Client: The target is a DUF302 domain-containing protein from Planctomycetaceae.

Target sequence: MATSQIPDLWSDQILPAVATPKSLLEMQAKKLATHTNGLVVAEVTRSERTADTVSHHLVVRAPVRNFSQEVLEIRHHKMVVYPCTIHAEELESEFADEAEAYSPQQVLDALAQVLRSPRIVALVNSLVALSNDD

Starting minibinder: MPNPRAEFRAYRRELRDIFFEYVAHLRQGRLGEELRRRYDRLRRETQRFLRELRRDPRFREFAERAQEKERVQQEALRREERAFEERERRRRR

The predicted pose of the binder on its target:
Amino acid sequence: MATSQIPDLWSDQILPAVATPKSLLEMQAKKLATHTNGLVVAEVTRSERTADTVSHHLVVRAPVRNFSQEVLEIRHHKMVVYPCTIHAEELESEFADEAEAYSPQQVLDALAQVLRSPRIVALVNSLVALSNDD
Amino acid sequence: MPNPRAEFRAYRRELRDIFFEYVAHLRQGRLGEELRRRYDRLRRETQRFLRELRRDPRFREFAERAQEKERVQQEALRREERAFEERERRRRR
Repeated sequence: MATSQIPDLWSDQILPAVATPKSLLEMQAKKLATHTNGLVVAEVTRSERTADTVSHHLVVRAPVRNFSQEVLEIRHHKMVVYPCTIHAEELESEFADEAEAYSPQQVLDALAQVLRSPRIVALVNSLVALSNDD
Repeated sequence: MPNPRAEFRAYRRELRDIFFEYVAHLRQGRLGEELRRRYDRLRRETQRFLRELRRDPRFREFAERAQEKERVQQEALRREERAFEERERRRRR
């Protein structure tokens, strides 16, 4: 039986995937490894805060030095992609401890603020230098 | 008042948590009316707190900026409810 003879029963209101907070973090982790020729890598790990809430952690690692450090965390409800909150010291303000994001672009804006910060640049540069220093 | 900036951040965090849970209900096709009422009650408490804070010259400017942040969150709430209503309208067809 040809596959085209079986009707597609799924609703046309099912839309193409929106870039998830997890996938955006994974893209940045891949770019770090490329950027540092594998001397400094990043991982995205998952944890559950409550029965209904999930966290994704971006952890920077220097494998040669067996060093790792979490640099930010994104939290959202298990059943929704957005909204989410992004947690890092660079995102704190006088009104809030974290950033809120309602779209992939808003996540990217928050990630840029953290990943381009002096703290993260210094961390990565130091880890690259230490990984070469033998 | 011991630390009004920290107290406002606690109010805002609690409002945000209820709002996110409410949005999760809406996006699952559930009305979330109890969560909406809880949000409204806490919002009124936050407004009372900000009104009292404005009476102190040391915190008047902070309270005014905090009020503007509350307006922005209300706009986000309205957008989510409009999106829900639109999805419900399309489902009825």

Consultant: Every structure and outcome here is predicted by computation, not measured.

Client: What does V23T+R65Y do to the binder?

Consultant: It ranks worse than the start. V23, in helix 1, only grazes target P83, while R65, in helix 3, pairs with target E94 and lies against F95. Tyrosine cannot make that salt bridge, which may matter, but the variant has no reliable placement to inspect.

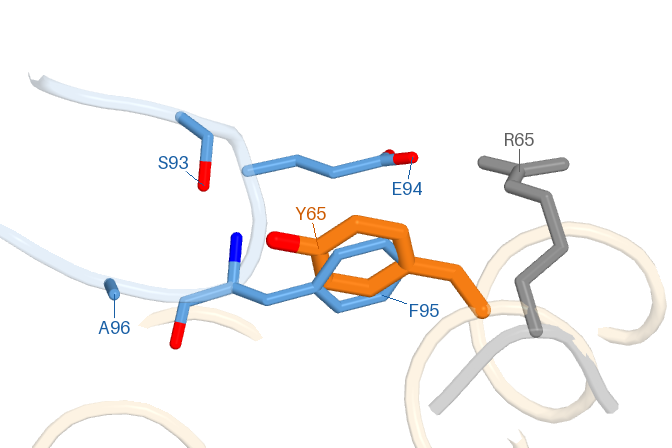
R65Y, overlaid on the earlier pose near target E94 and F95, with the old side chain gray, the new one orange and target residues blue. Dashes in these pictures mark polar contacts in a single prediction; some don't hold up in repeat predictions, and the text doesn't count them.

Client: And A24V+A66L?

Consultant: The modelled interface deteriorates sharply. These alanines, in helices 1 and 3, sit against target H77 and F95 respectively. Larger side chains may crowd either spot, though the variant's position is too uncertain to tell. The start remains the current lead.

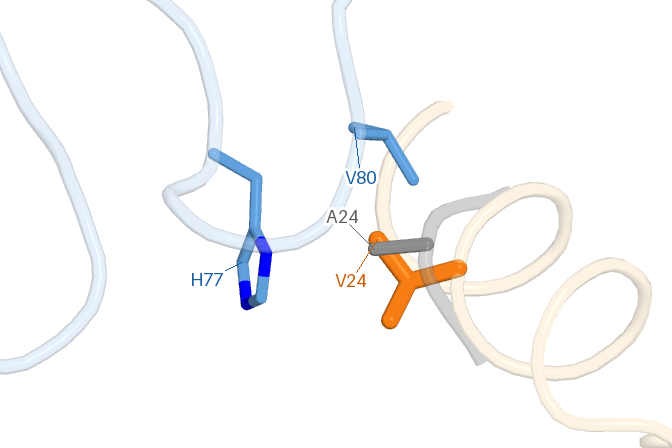
A24V beside target H77 and V80.

Client: How does F20H+Q28L, in helix 1, fare?

Consultant: Predicted binding is essentially unchanged, so neither change is kept. F20 rests on target P83, C84 and T85; histidine retains P83 and hydrogen-bonds to E100 and Y102. L28 keeps glutamine's contact with target M79 and adds V80. Polar bonds may be compensating for lost packing.

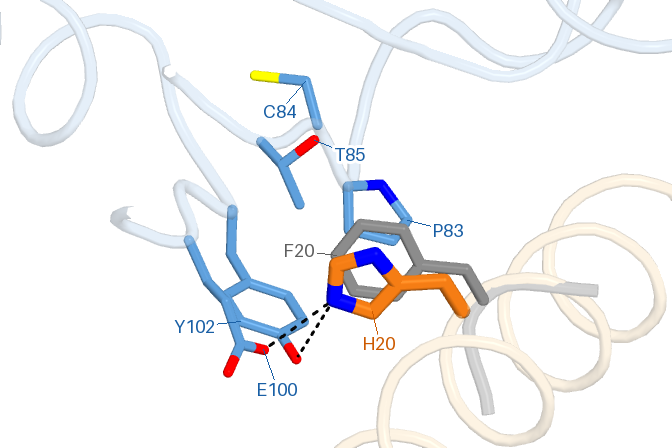
F20H among target P83, C84, T85, E100 and Y102.

Client: What about K69I+A76F, in helix 3?

Consultant: It ranks better and becomes the current lead. I69 meets target F95 as lysine did, but offers the ring an uncharged, hydrophobic partner. F76 keeps alanine's contact with target Y102 and also reaches P83. Either could account for the gain.

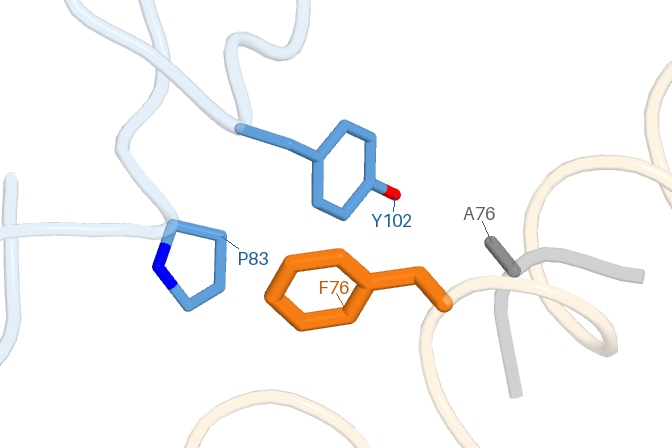
A76F next to target P83 and Y102.

Client: What comes of E70V+R91L, in the same helix?

Consultant: Predicted binding is improved, and both changes carry forward. The contacts don't explain why. Neither original residue consistently touches the target, V70 stays clear, and L91 merely brushes target Q13. The binder even loses R65's salt bridge to E94 and F76's contact with P83.

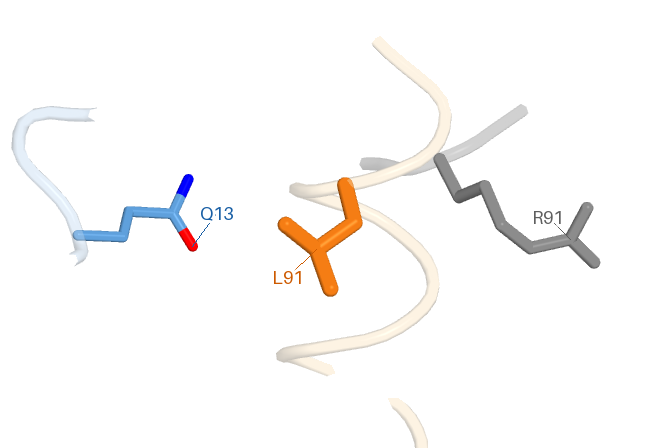
R91L near target Q13.

Client: How about F20Q+E21N?

Consultant: This design ranks worse. In the current lead, F20 spreads across target P83, C84, T85, E100 and Y102, whereas glutamine only skims V80 and P83. Position 21 goes from no lasting contact to a faint one with target H77. Losing the ring's broad surface is the likelier cause.

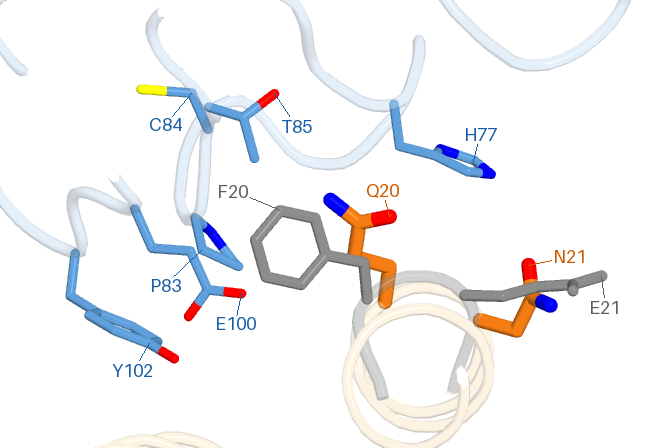
F20Q+E21N with target H77, P83, C84, T85, E100 and Y102.

Client: What happens with R5Y+I69M?

Consultant: The pair is predicted to impair binding. R5, early in helix 1, forms a salt bridge with target E94; tyrosine touches that glutamate but cannot complement its charge. M69 still meets target F95, so I suspect the lost bridge, although methionine's flexibility could contribute.

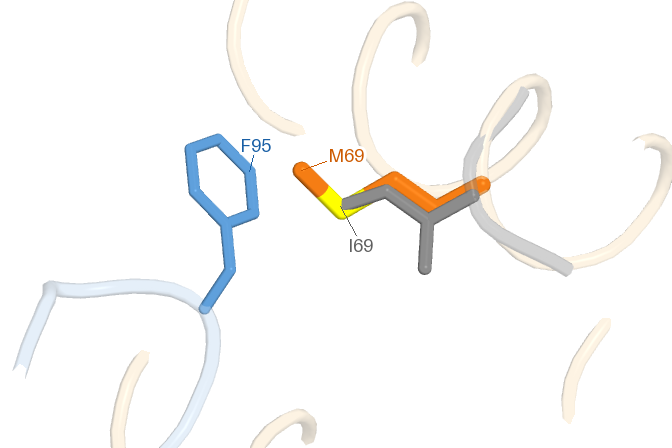
I69M against target F95.

Client: And F19L+E61D?

Consultant: It is predicted to be advantageous, giving a new current lead. In helix 1, L19 gives up phenylalanine's contact with target Y102, and in helix 3 neither acid at 61 engages the target. Nothing in those contacts accounts for the improvement.

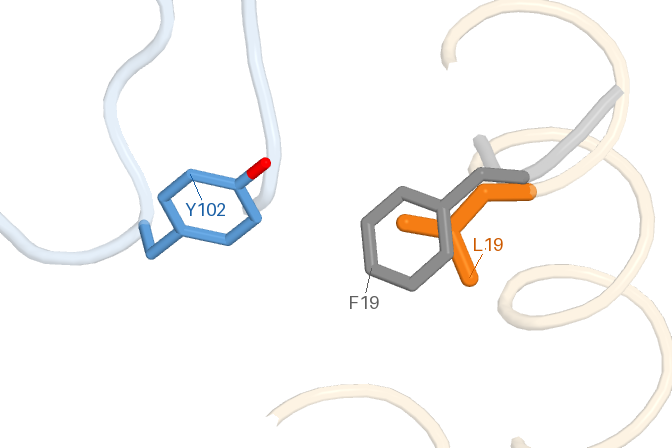
F19L near target Y102.

Client: Where does I69V+F76A land?

Consultant: Far below the current lead in the ranking. V69 still touches target F95 and A76 still touches Y102, but smaller side chains presumably cover less of each ring. Alongside the gain from K69I+A76F, this suggests hydrophobic bulk helps at one or both positions.

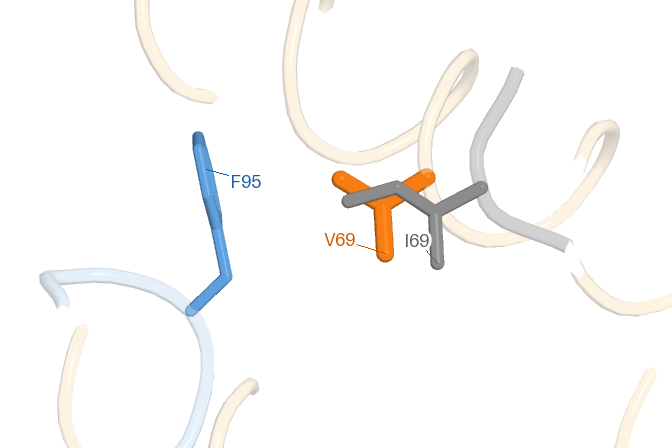
I69V beside target F95.

Client: What does F20Q+Q28L give?

Consultant: Predicted binding is reduced. Of phenylalanine's broad target patch, Q20 holds only P83, while L28 meets M79 just as glutamine does. Q28L was tolerated alongside F20H, and both F20Q designs fall back, so position 20 appears to prefer a flat ring.

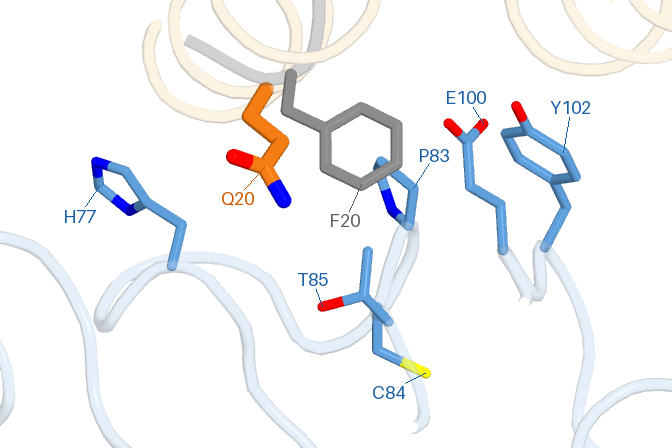
F20Q with target H77, P83, C84, T85, E100 and Y102.

Client: How does R5Y+I69E compare?

Consultant: It ranks far worse. Y5 again forfeits the salt bridge to target E94. E69 stays against target F95 but brings a negative charge close to E100. That repulsion may explain why the drop exceeds that of R5Y+I69M, though the two start from different leads.

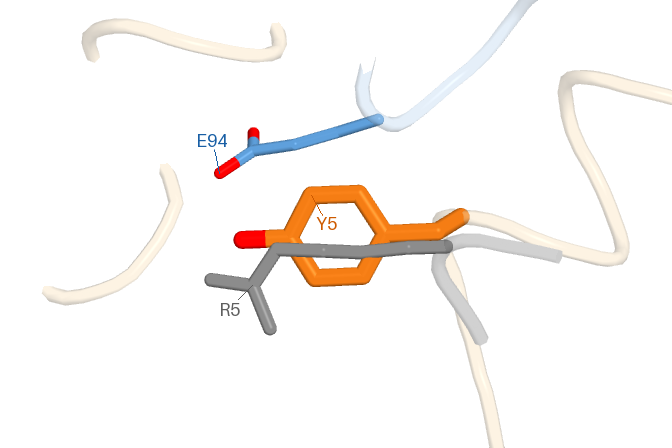
R5Y at target E94.

Client: What about R9N+R13N, in helix 1?

Consultant: It is predicted to be severely damaging. R9 lies along the target loop from E94 to D97, hydrogen-bonding to E94's backbone and pairing with D97. R13 forms salt bridges with D97 and E98. The variant cannot be placed with confidence, plausibly because short, neutral asparagines offer this acidic loop neither reach nor charge.

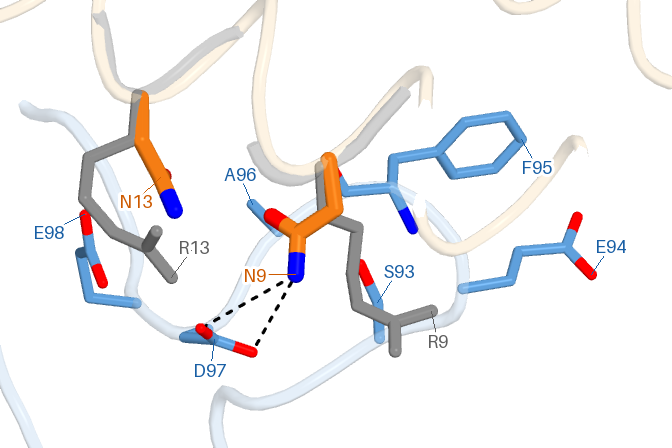
R9N+R13N along the target loop from S93 to E98.

Client: And R16Q+I69N?

Consultant: Predicted binding is greatly reduced. R16, in helix 1, lies against target T85, E98 and E100, with a salt bridge to E98. Glutamine hydrogen-bonds to both acids but loses T85 and the charge pairing. N69 puts a small polar group against target F95. Poorer packing at either site could be responsible.

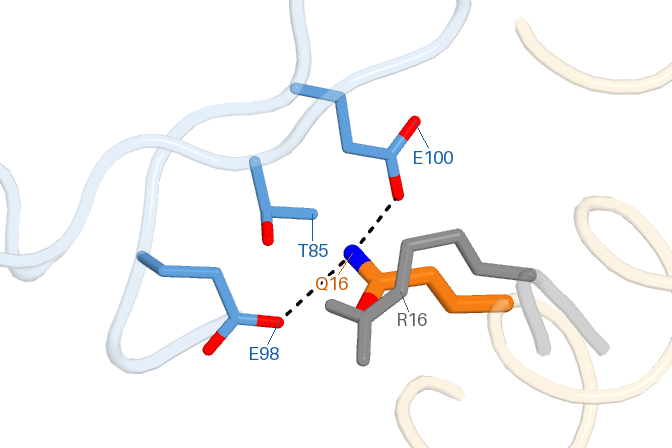
R16Q among target T85, E98 and E100.

Client: What is the result of R16Y+F62V?

Consultant: The modelled interface improves, and this becomes the current lead. Y16 drops the salt bridge to target E98, but covers P83, T85 and E100 and hydrogen-bonds to C84's backbone. Binder R12 now pairs with E98, and F20 leaves P83 and C84. In helix 3, V62 keeps target F95 while losing E94. Position 16 evidently can do without a charge here, though the two changes share the credit.

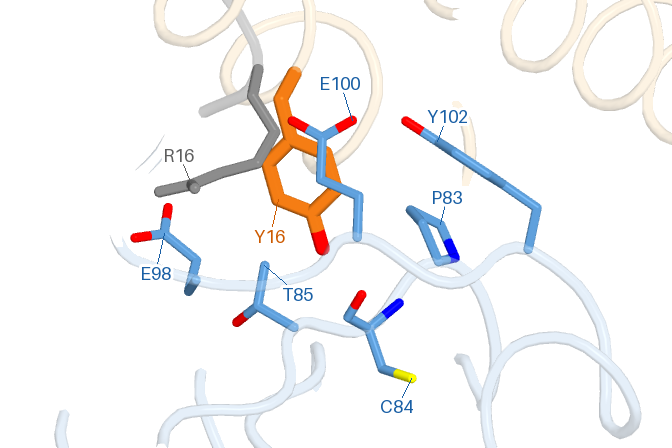
R16Y with target P83, C84, T85, E98, E100 and Y102.

Client: How does R9N+A66L do?

Consultant: It ranks much worse. N9 hardly reaches the target loop, losing arginine's backbone hydrogen bonds to S93 and E94 and its salt bridge to D97. L66 loses alanine's contact with target F95, perhaps because it doesn't fit. Each change has now appeared in two large drops, but never alone.

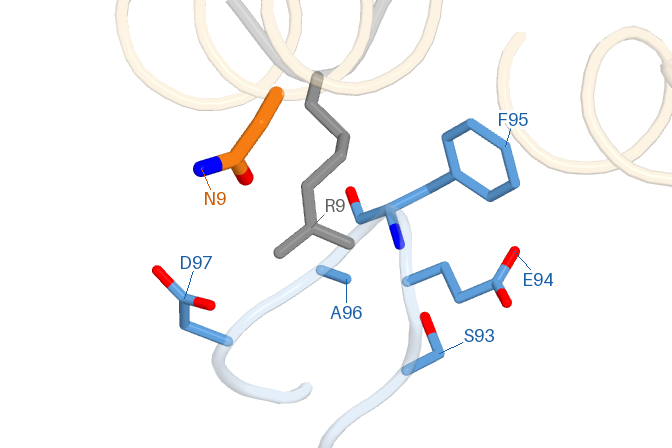
R9N beside the target loop from S93 to D97.

Client: And V62S+R79W, in helix 3?

Consultant: These changes are predicted to impair binding substantially. S62 gains a hydrogen bond to target E94 but offers F95 less hydrophobic surface than valine. Binder R79 hydrogen-bonds to the backbone of target Y102, whereas tryptophan makes no lasting contact. Either loss may outweigh the new bond.

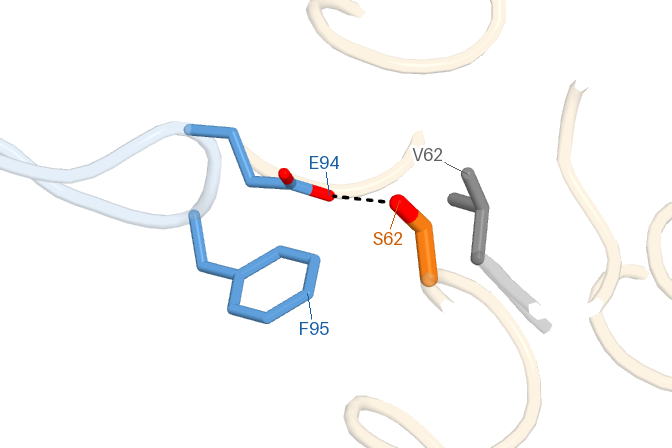
V62S near target E94 and F95.

Client: Which design is best overall?

Consultant: The one reached with R16Y+F62V, which also carries K69I+A76F, E70V+R91L and F19L+E61D. It ranks far better than the start, and its interface is confidently predicted.

Final sequence: MPNPRAEFRAYRRELYDILFEYVAHLRQGRLGEELRRRYDRLRRETQRFLRELRRDPRFRDVAERAQEIVRVQQEFLRREERAFEERERRLRR

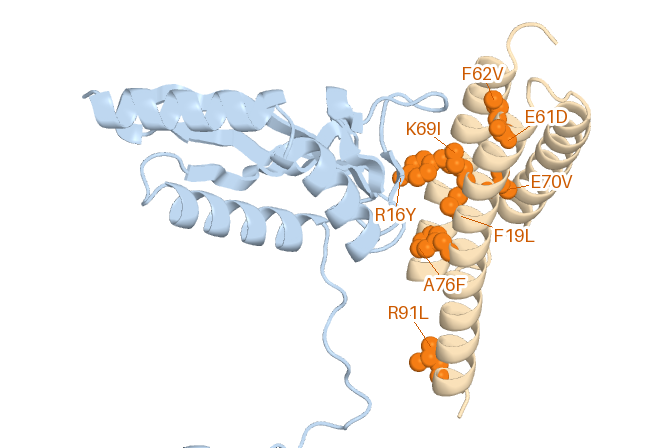
The final complex, with the target pale blue, the binder pale orange and side chains that differ from the start as orange spheres.

Client: So what does this target want from a binder?

Consultant: The predictions favor three features, with the caution that every change came in a pair. First, target F95 is surrounded by hydrophobic binder residues: F8, V62, a small A66 and I69. Second, the target's acidic residues meet arginines: R5 and R65 at E94, R9 at D97, and R12 at E98 and E100. Third, rings cover the neighbouring surface: Y16 on target P83 and T85, F20 on H76 and H77, and F76 on Y82, P83 and Y102, with binder R79 bonding to Y102's backbone.

The predictions argue against removing the arginines at binder positions 5 and 9, enlarging A66, putting glutamine at 20, or placing small polar residues at 62 and 69. An acid at 69, close to target E100, looks especially unfavorable.